A nanobody loop against a deazaflavin-dependent oxidoreductase

The target is a nitroreductase family deazaflavin-dependent oxidoreductase from a Chloroflexota bacterium; the sequence shown may be one domain of it. Every structure and outcome here is computed, not measured: nobody has made these binders or tested whether they bind.

Target sequence: MTPPRPVLRVLWSLHRVLRRATGGHIGTRRAHGDRLGTLFLHTVGRKSGQPRANGLFYLVDGSDLVVVASNAGAETEPAWWLNLRDRPEAEVEIGGERQPVRARAANAGEAARLWPRLDAGNPEFIAYRAKARRPITVVILERRRPLPVDI

The starting binder is a nanobody, numbered sequentially along its chain. Starting sequence: QVQLQESGGGLVQAGGSLRLSCAASGRIFSDSVFGWFRQAPGKEREFVAAIRWSGGRTKYVDSVKGRFTISRDNSKNTVYLEMNSLKPEDTAVYYCGANLYETDYFQYEEFYMYWGQGTQVTVSS

The predicted pose of the binder on its target:
Amino acid sequence: MTPPRPVLRVLWSLHRVLRRATGGHIGTRRAHGDRLGTLFLHTVGRKSGQPRANGLFYLVDGSDLVVVASNAGAETEPAWWLNLRDRPEAEVEIGGERQPVRARAANAGEAARLWPRLDAGNPEFIAYRAKARRPITVVILERRRPLPVDI
Amino acid sequence: QVQLQESGGGLVQAGGSLRLSCAASGRIFSDSVFGWFRQAPGKEREFVAAIRWSGGRTKYVDSVKGRFTISRDNSKNTVYLEMNSLKPEDTAVYYCGANLYETDYFQYEEFYMYWGQGTQVTVSS
Repeated sequence: MTPPRPVLRVLWSLHRVLRRATGGHIGTRRAHGDRLGTLFLHTVGRKSGQPRANGLFYLVDGSDLVVVASNAGAETEPAWWLNLRDRPEAEVEIGGERQPVRARAANAGEAARLWPRLDAGNPEFIAYRAKARRPITVVILERRRPLPVDI
Repeated sequence: QVQLQESGGGLVQAGGSLRLSCAASGRIFSDSVFGWFRQAPGKEREFVAAIRWSGGRTKYVDSVKGRFTISRDNSKNTVYLEMNSLKPEDTAVYYCGANLYETDYFQYEEFYMYWGQGTQVTVSS
């Protein structure tokens, strides 16, 4: 018997609380300098409309978060990046706390500056770019503060 | 609230075989990834194999390809590691890990949120 959807949402909420309480180091390392952290990126599936979540490495660049649409060097782009191109408003989860972001591709100057830092943090990115038969996109996640709605 | 319990470890002669089991209790999602990692004394925990719950896609570290097989049984909520042609270098504590979300980085232990207690595998020469 499948539980009703409200029960499933409560169970999901409790799961997030327990995960947060039981270990910050499990899949939730914070970035420091060129050392990569980990985050969960929450997007909406562009075809299904369903929520999706992906674990990714990230860097901090000023107030921005930087992730890589590498798909481990595969020839196809990762679904999460395609979701973001369709709907760039998303959320990231770091240390169990969600915050809104807006995604965009890095421009050429940003990518040139960021790739050495990304490669220092994970040298496998060099191999992924060599394996992929497409440019691998550096994605900027701009942190957003919700604006008050005018009444 | 996923709990993982490994079993099936033991002592075996080189060239022998073992089957490890990882029984999962709690909520499993179709996007969940399960992985086997191992840690020899004085060494860092290293990736062995991973499987996506839905679709059964697998990944292996090169040193075990052709010798080890990861699989899962949905009806038992269990992940298996079939280990054949065992070598003394395979001696380690084997850990089962789970990530409830999808990731491209399933070879990295940082993306696993839940872990079992480990099971010892000892391969004698």

Its modelled contacts come from the third variable loop, CDR3, where every substitution below also falls. Binder Tyr101 and Met113 lie against target Phe40, and Thr103 hydrogen-bonds to the backbone of target Gly55. Tyr105 and Phe111 cover a greasy patch around target Leu56 and Phe57. Gln107 and Tyr108 hydrogen-bond to target Glu124, while Glu102 and Glu110 form salt bridges with target Arg52 and Arg29. This design is the first current lead.

Q: Trial 1 puts phenylalanine in place of Tyr101 and threonine in place of Tyr114. Tell me whether this pair leaves the binder binding the target better or worse than the current lead.

A: Worse, by prediction, so the lead stays. Phe101 keeps the packing on target Phe40 and Ala53, and residue 114 has no steady target contact before or after. The pose shifts, and binder Glu110 no longer packs on target Arg29. That loss may contribute, but the pair cannot be separated.

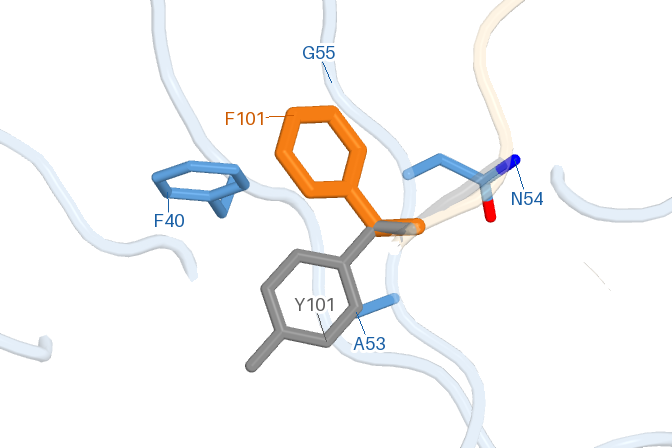
Phenylalanine in place of binder Tyr101, with the old side chain gray, the new one orange, and target Phe40, Ala53, Asn54 and Gly55 blue. The close-ups each come from a single predicted structure, whose polar contacts are dashed; the text goes by what most predictions agree on, which may be fewer bonds.

Q: Trial 2 puts glutamate in place of Asp104 and histidine in place of Tyr108. Is this a worse binder than the current lead?

A: No, it is predicted to bind better, and both substitutions carry forward. Asp104 only grazes the target, whereas Glu104 packs on target Asn71 and hydrogen-bonds to its backbone. His108 keeps the packing on target Phe57 and the hydrogen bond to Glu124, but loses the one to Asn122. Glutamate's longer side chain probably helps it reach Asn71, though the pair shares the credit.

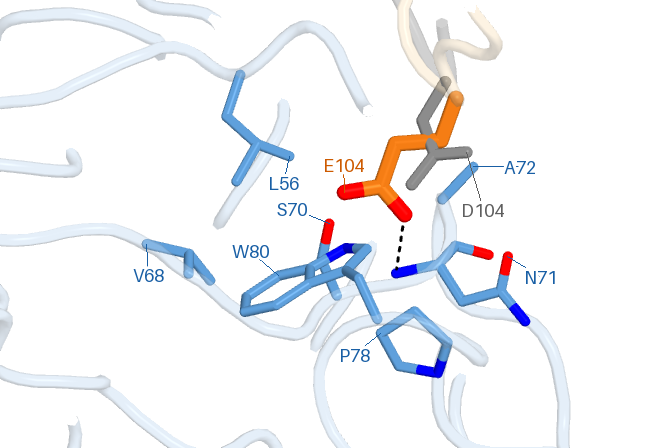
Glutamate in place of binder Asp104, near target Leu56, Val68, Ser70, Asn71, Ala72, Pro78 and Trp80.

Q: Trial 3 puts proline in place of Glu104 and phenylalanine in place of His108. How would this change the binder's engagement with the target?

A: It is predicted to weaken engagement greatly, and the lead stays. The model gives no reliable placement, so the new contacts are unknown. A likely reason is that neither new side chain can form the hydrogen bonds that Glu104 makes to target Asn71 and His108 makes to target Glu124.

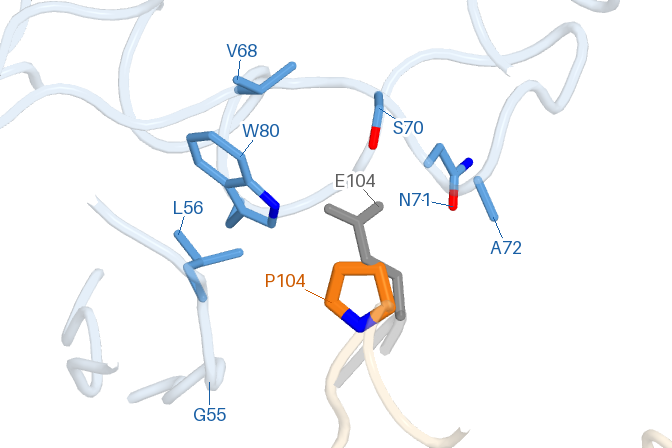
Proline in place of binder Glu104, laid onto the earlier design's pose, near target Gly55, Leu56, Val68, Ser70, Asn71, Ala72 and Trp80.

Q: Trial 4 puts lysine in place of His108. Tell me whether this leaves the binder binding better or worse than the current lead.

A: Worse, the model predicts, and His108 is kept. Lysine still packs on target Phe57, but the hydrogen bond to target Glu124 disappears as the pose shifts. Positive charge might seem to suit Glu124, yet no such contact forms; the missing hydrogen bond probably accounts for some of the drop.

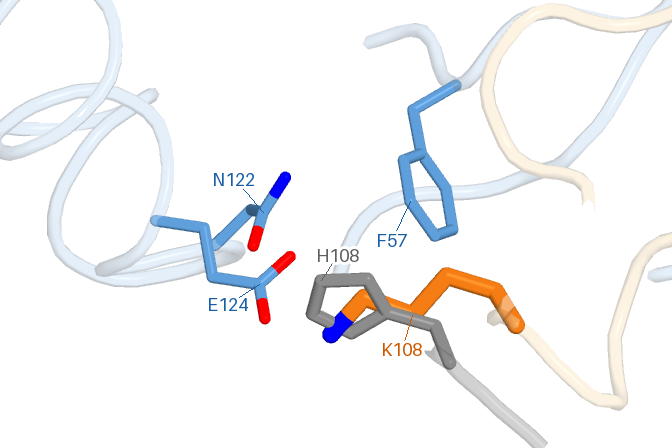
Lysine in place of binder His108, near target Phe57, Asn122 and Glu124.

Q: Trial 5 puts aspartate in place of Glu110 and asparagine in place of Phe111. Is this a worse binder than the current lead?

A: Yes, it is predicted to bind far worse, and neither substitution is kept. In the lead, Glu110 forms a salt bridge with target Arg29, and Phe111 packs on Thr38, Gly55, Leu56 and Phe57. The variant has no dependable pose. Small, polar asparagine is probably a poor stand-in for phenylalanine on that greasy surface, but the aspartate may also matter.

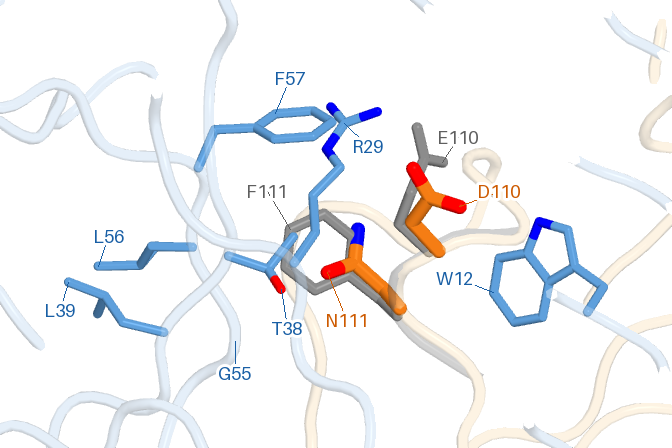
Aspartate in place of binder Glu110 and asparagine in place of Phe111, laid onto the earlier design's pose, near target Trp12, Arg29, Thr38, Leu39, Gly55, Leu56 and Phe57.

Q: Trial 6 puts phenylalanine in place of both Thr103 and Tyr112. How would this change the binder's engagement with the target?

A: It is predicted to weaken engagement greatly, so the lead stands. Phe103 still packs on target Gly55 but loses threonine's hydrogen bond to its backbone, presumably because phenylalanine has no hydroxyl. Residue 112 trades a faint touch on target Arg19 for one on His25. The pose shifts, and Glu110 stops packing on target Arg29. The two substitutions cannot be untangled.

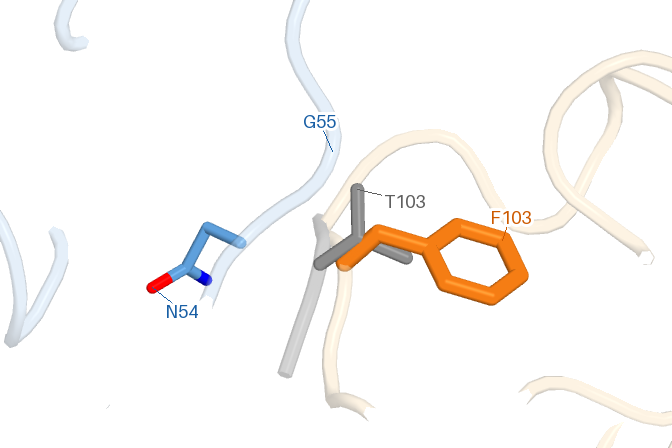
Phenylalanine in place of binder Thr103, near target Asn54 and Gly55.

Q: Trial 7 puts arginine in place of Tyr101. Tell me whether this leaves the binder binding better or worse than the current lead.

A: Worse, by prediction, and Tyr101 remains. Arginine keeps the packing on target Phe40 and Ala53, and even adds a salt bridge with target Glu93. Elsewhere, binder Glu104 loses its packing on target Asn71. That may offset the gain, but the contacts do not fully explain the result.

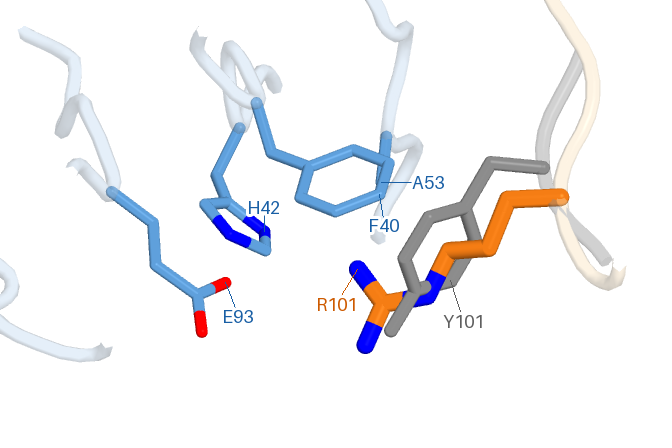
Arginine in place of binder Tyr101, near target Phe40, His42, Ala53 and Glu93.

Q: Trial 8 puts glycine in place of Tyr112 and histidine in place of Tyr114. Is this a worse binder than the current lead?

A: Yes, it is predicted to bind far worse, and both tyrosines stay. Tyr112 only brushes target Arg19 and Tyr114 has no lasting contact, so lost contacts do not explain the size of the drop. The variant's own pose is too uncertain to help.

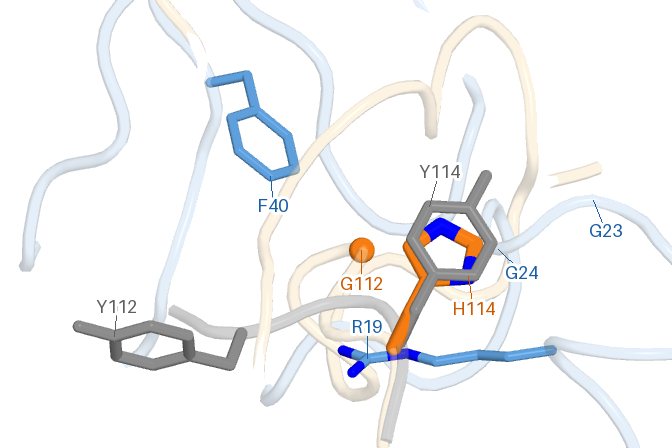
Glycine in place of binder Tyr112 and histidine in place of Tyr114, laid onto the earlier design's pose, near target Arg19, Gly23, Gly24 and Phe40.

Q: Trial 9 puts isoleucine in place of Tyr105. How would this change the binder's engagement with the target?

A: It is predicted to weaken engagement greatly, and Tyr105 is retained. Tyrosine packs on target Leu56, Phe57 and Phe125; the isoleucine variant has no trustworthy pose. Isoleucine is greasy but smaller and not aromatic, so it probably covers this patch less well.

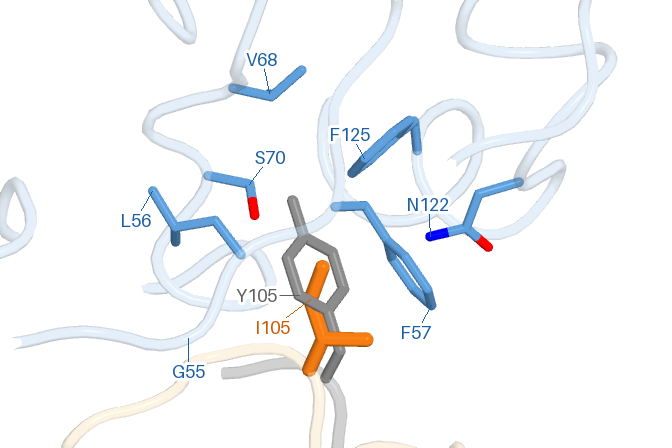
Isoleucine in place of binder Tyr105, near target Gly55, Leu56, Phe57, Val68, Ser70, Asn122 and Phe125.

Q: Trial 10 puts leucine in place of Tyr112. Tell me whether this leaves the binder binding better or worse than the current lead.

A: Far worse, the model predicts, so Tyr112 stays. The slight touch moves from target Arg19 to Gly24, the pose shifts, and binder Met113 loses its packing on target Phe40. Losing tyrosine's aromatic ring may disturb its neighbors, though the contacts show only part of the story.

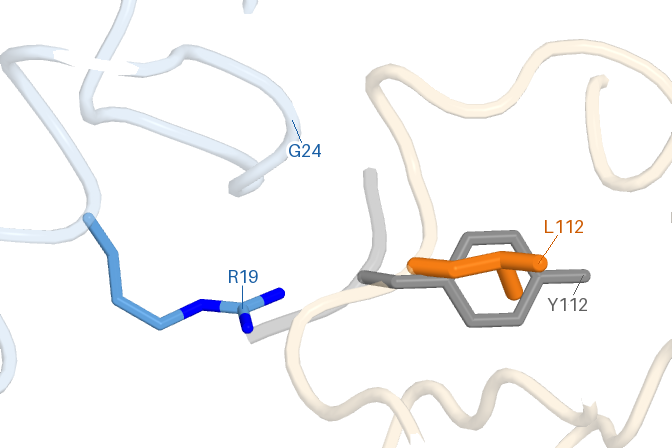
Leucine in place of binder Tyr112, near target Arg19 and Gly24.

Q: Trial 11 puts serine in place of Asn99 and methionine in place of Phe111. Is this a worse binder than the current lead?

A: No, it is predicted to bind better, and both substitutions carry forward. Met111 keeps the packing on target Thr38, Gly55, Leu56 and Phe57, plausibly because it too is large and nonpolar. Ser99, like Asn99, just grazes target Phe40. The pose shifts and binder Tyr101 gains packing on target His42. Which substitution helps is unresolved.

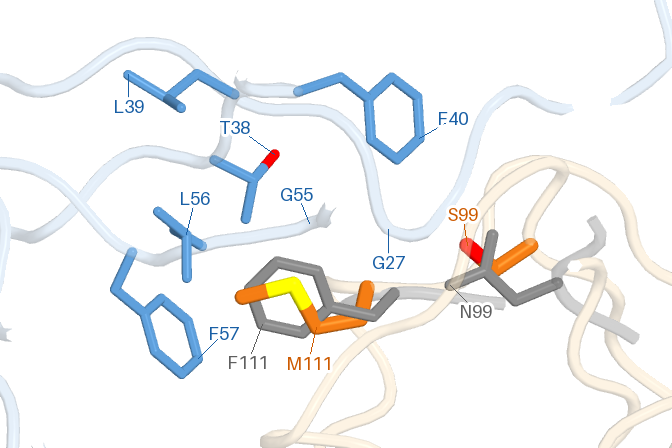
Serine in place of binder Asn99 and methionine in place of Phe111, near target Gly27, Thr38, Leu39, Phe40, Gly55, Leu56 and Phe57.

Q: Trial 12 puts glutamine in place of Met113. How would this change the binder's engagement with the target?

A: It is predicted to strengthen engagement, and Gln113 joins the lead. Methionine packs on target Phe40; glutamine keeps that contact and adds packing on target Gly27. The extra contact may help, and here a single substitution accounts for the whole gain.

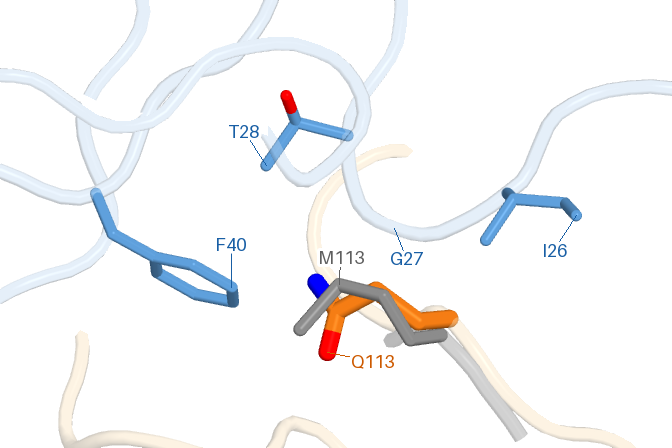
Glutamine in place of binder Met113, near target Ile26, Gly27, Thr28 and Phe40.

Q: Trial 13 puts phenylalanine in place of Ser99. Tell me whether this leaves the binder binding better or worse than the current lead.

A: Far worse, by prediction, and Ser99 stays. Phenylalanine packs on target Phe40 and Gly55, where serine has only a light touch, yet binder Tyr101 loses its packing on target His42. The bulky ring probably crowds its surroundings, so added contact does not bring a predicted gain.

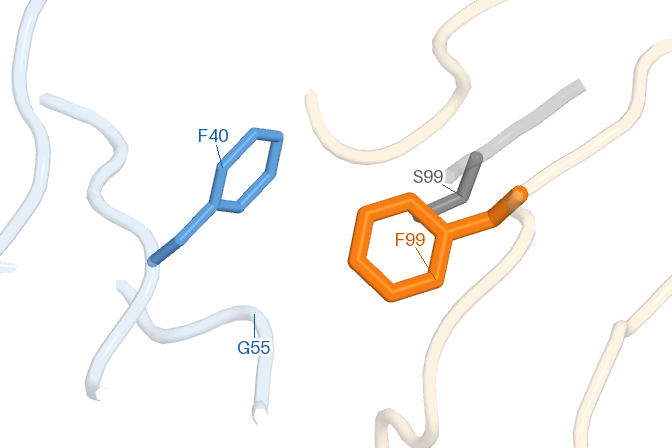
Phenylalanine in place of binder Ser99, near target Phe40 and Gly55.

Q: Trial 14 puts leucine in place of Glu104 and valine in place of Gln113. Is this a worse binder than the current lead?

A: Yes, it is predicted to bind far worse, and neither substitution is kept. In the lead, Glu104 hydrogen-bonds to target Ser70 and to the backbone of Asn71, while Gln113 packs on target Gly27 and Phe40. The variant's pose is unreliable. Leucine's side chain cannot form those hydrogen bonds, a likely part of the loss, but valine's share is unknown.

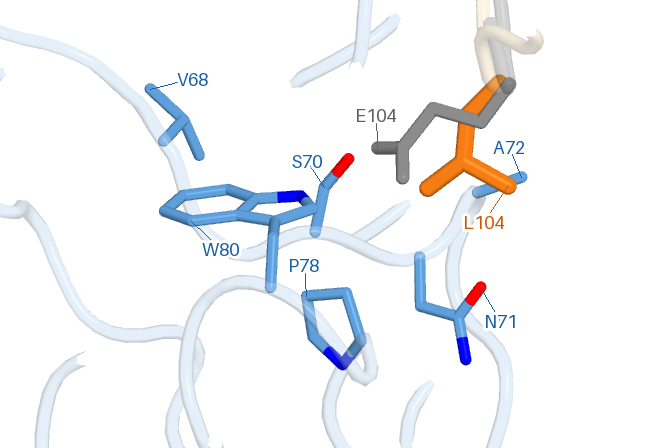
Leucine in place of binder Glu104, laid onto the earlier design's pose, near target Val68, Ser70, Asn71, Ala72, Pro78 and Trp80.

Q: Trial 15 puts serine in place of Leu100 and leucine in place of Tyr105. How would this change the binder's engagement with the target?

A: It is predicted to weaken engagement greatly, so the lead stands. Ser100 loses leucine's packing on target Phe40. Leu105 still packs on target Leu56 and Phe57, and now Gly55, but gives up Phe125 and the hydrogen bond to Ser70. The pose shifts: Glu110 gains contacts with target Thr28 and Thr38, while His108 loses its hydrogen bond to Glu124 and Met111 its packing on Leu56 and Phe57. The lost greasy and polar contacts probably outweigh the gains.

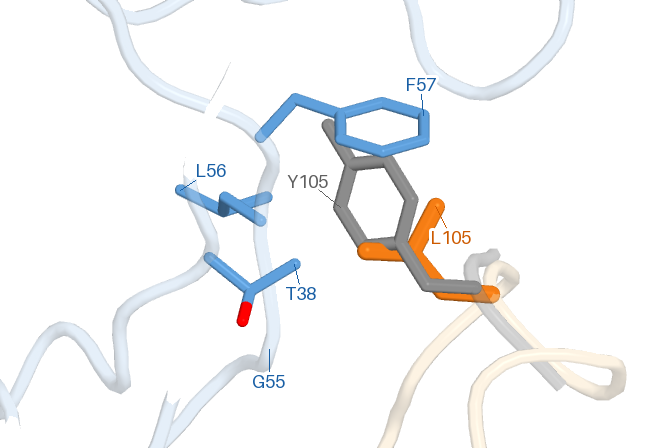
Leucine in place of binder Tyr105, with the old binder laid onto the new pose, near target Thr38, Gly55, Leu56 and Phe57.

Q: Trial 16 puts serine in place of Glu104. Tell me whether this leaves the binder binding better or worse than the current lead.

A: Worse, the model predicts, and Glu104 stays. Serine still packs on and hydrogen-bonds to target Asn71, but the hydrogen bond to target Ser70 is gone. Serine's shorter side chain probably cannot serve both residues.

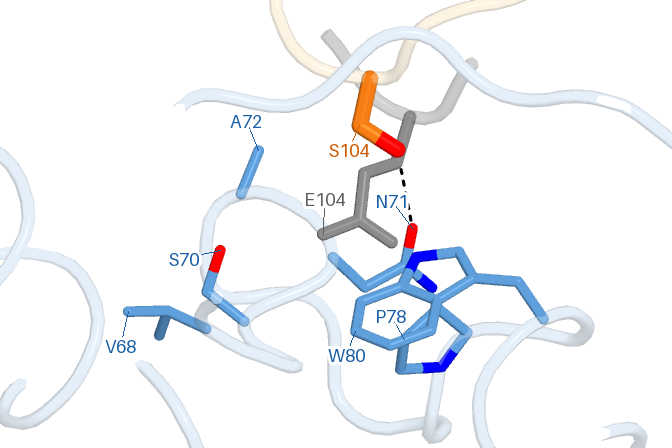
Serine in place of binder Glu104, near target Val68, Ser70, Asn71, Ala72, Pro78 and Trp80.

Q: Trial 17 puts alanine in place of Thr103. Is this a worse binder than the current lead?

A: Yes, it is predicted to bind far worse, and Thr103 is kept. Alanine has no hydroxyl, so the hydrogen bond to the backbone of target Gly55 goes, leaving a faint touch. Glu104 gains a backbone-to-backbone hydrogen bond with Gly55 and packing on target Leu56, and Tyr105 gains packing on Tyr128. These gains apparently do not compensate.

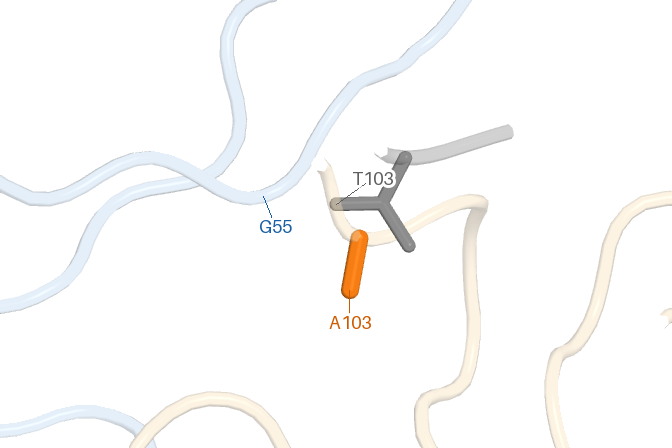
Alanine in place of binder Thr103, near target Gly55.

Q: Trial 18 puts phenylalanine in place of Leu100 and alanine in place of Glu110. How would this change the binder's engagement with the target?

A: It is predicted to weaken engagement, and neither substitution is kept. Phe100 merely skims target Phe40, where leucine packs firmly, while Ala110 still packs on target Phe57 as Glu110 does. The poorer fit at 100 may matter, but so may the charge lost at 110.

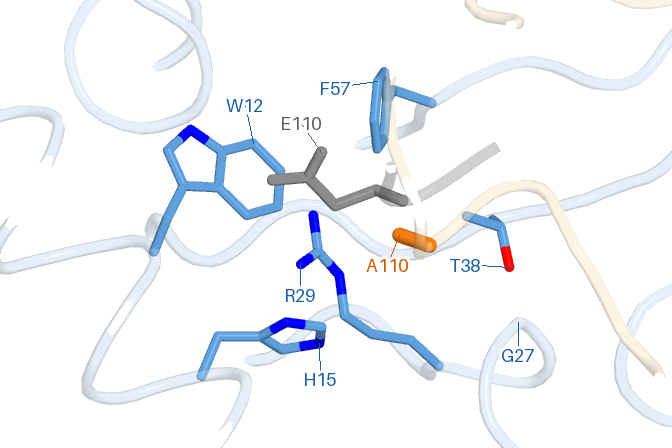
Alanine in place of binder Glu110, near target Trp12, His15, Gly27, Arg29, Thr38 and Phe57.

The overall best is therefore the lead from trial 12, carrying Ser99, Glu104, His108, Met111 and Gln113. It is predicted to bind far better than the starting design. Final sequence: QVQLQESGGGLVQAGGSLRLSCAASGRIFSDSVFGWFRQAPGKEREFVAAIRWSGGRTKYVDSVKGRFTISRDNSKNTVYLEMNSLKPEDTAVYYCGASLYETEYFQHEEMYQYWGQGTQVTVSS

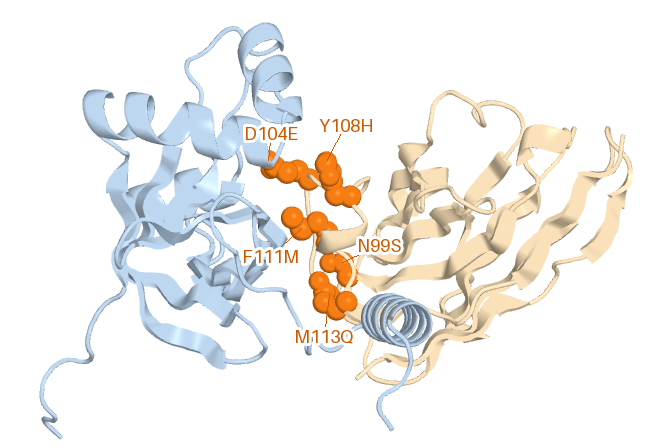
The whole final complex, with the target pale blue, the binder pale orange, and the side chains that differ from the start shown as orange spheres.

What does this target want from a binder? The predictions favor a CDR3 that covers the greasy patch and also makes specific hydrogen bonds around it. At 105 they favor tyrosine, which packs on target Leu56, Phe57 and Phe125; isoleucine alone does far worse. At 111 a large nonpolar side chain seems suitable, with methionine in the best design, though residue 111 is only ever changed alongside another.

For polar contacts, they favor threonine at 103, facing the backbone of target Gly55, and glutamate at 104, reaching target Ser70 and Asn71. Alanine at 103 and serine at 104 each do worse alone. Histidine at 108 is favored over lysine, pairing contact with Phe57 and a hydrogen bond to Glu124.

Near target Phe40, the predictions favor tyrosine over arginine at 101, glutamine over methionine at 113, and small serine over bulky phenylalanine at 99. Leucine at 100 and glutamate at 110 look worth keeping, but their replacements are tested only in pairs. Tyr112 also deserves care: leucine there does far worse despite tyrosine's slight target contact. The general caution is to avoid trading away an established hydrogen bond, or crowding the loop, merely to gain another contact.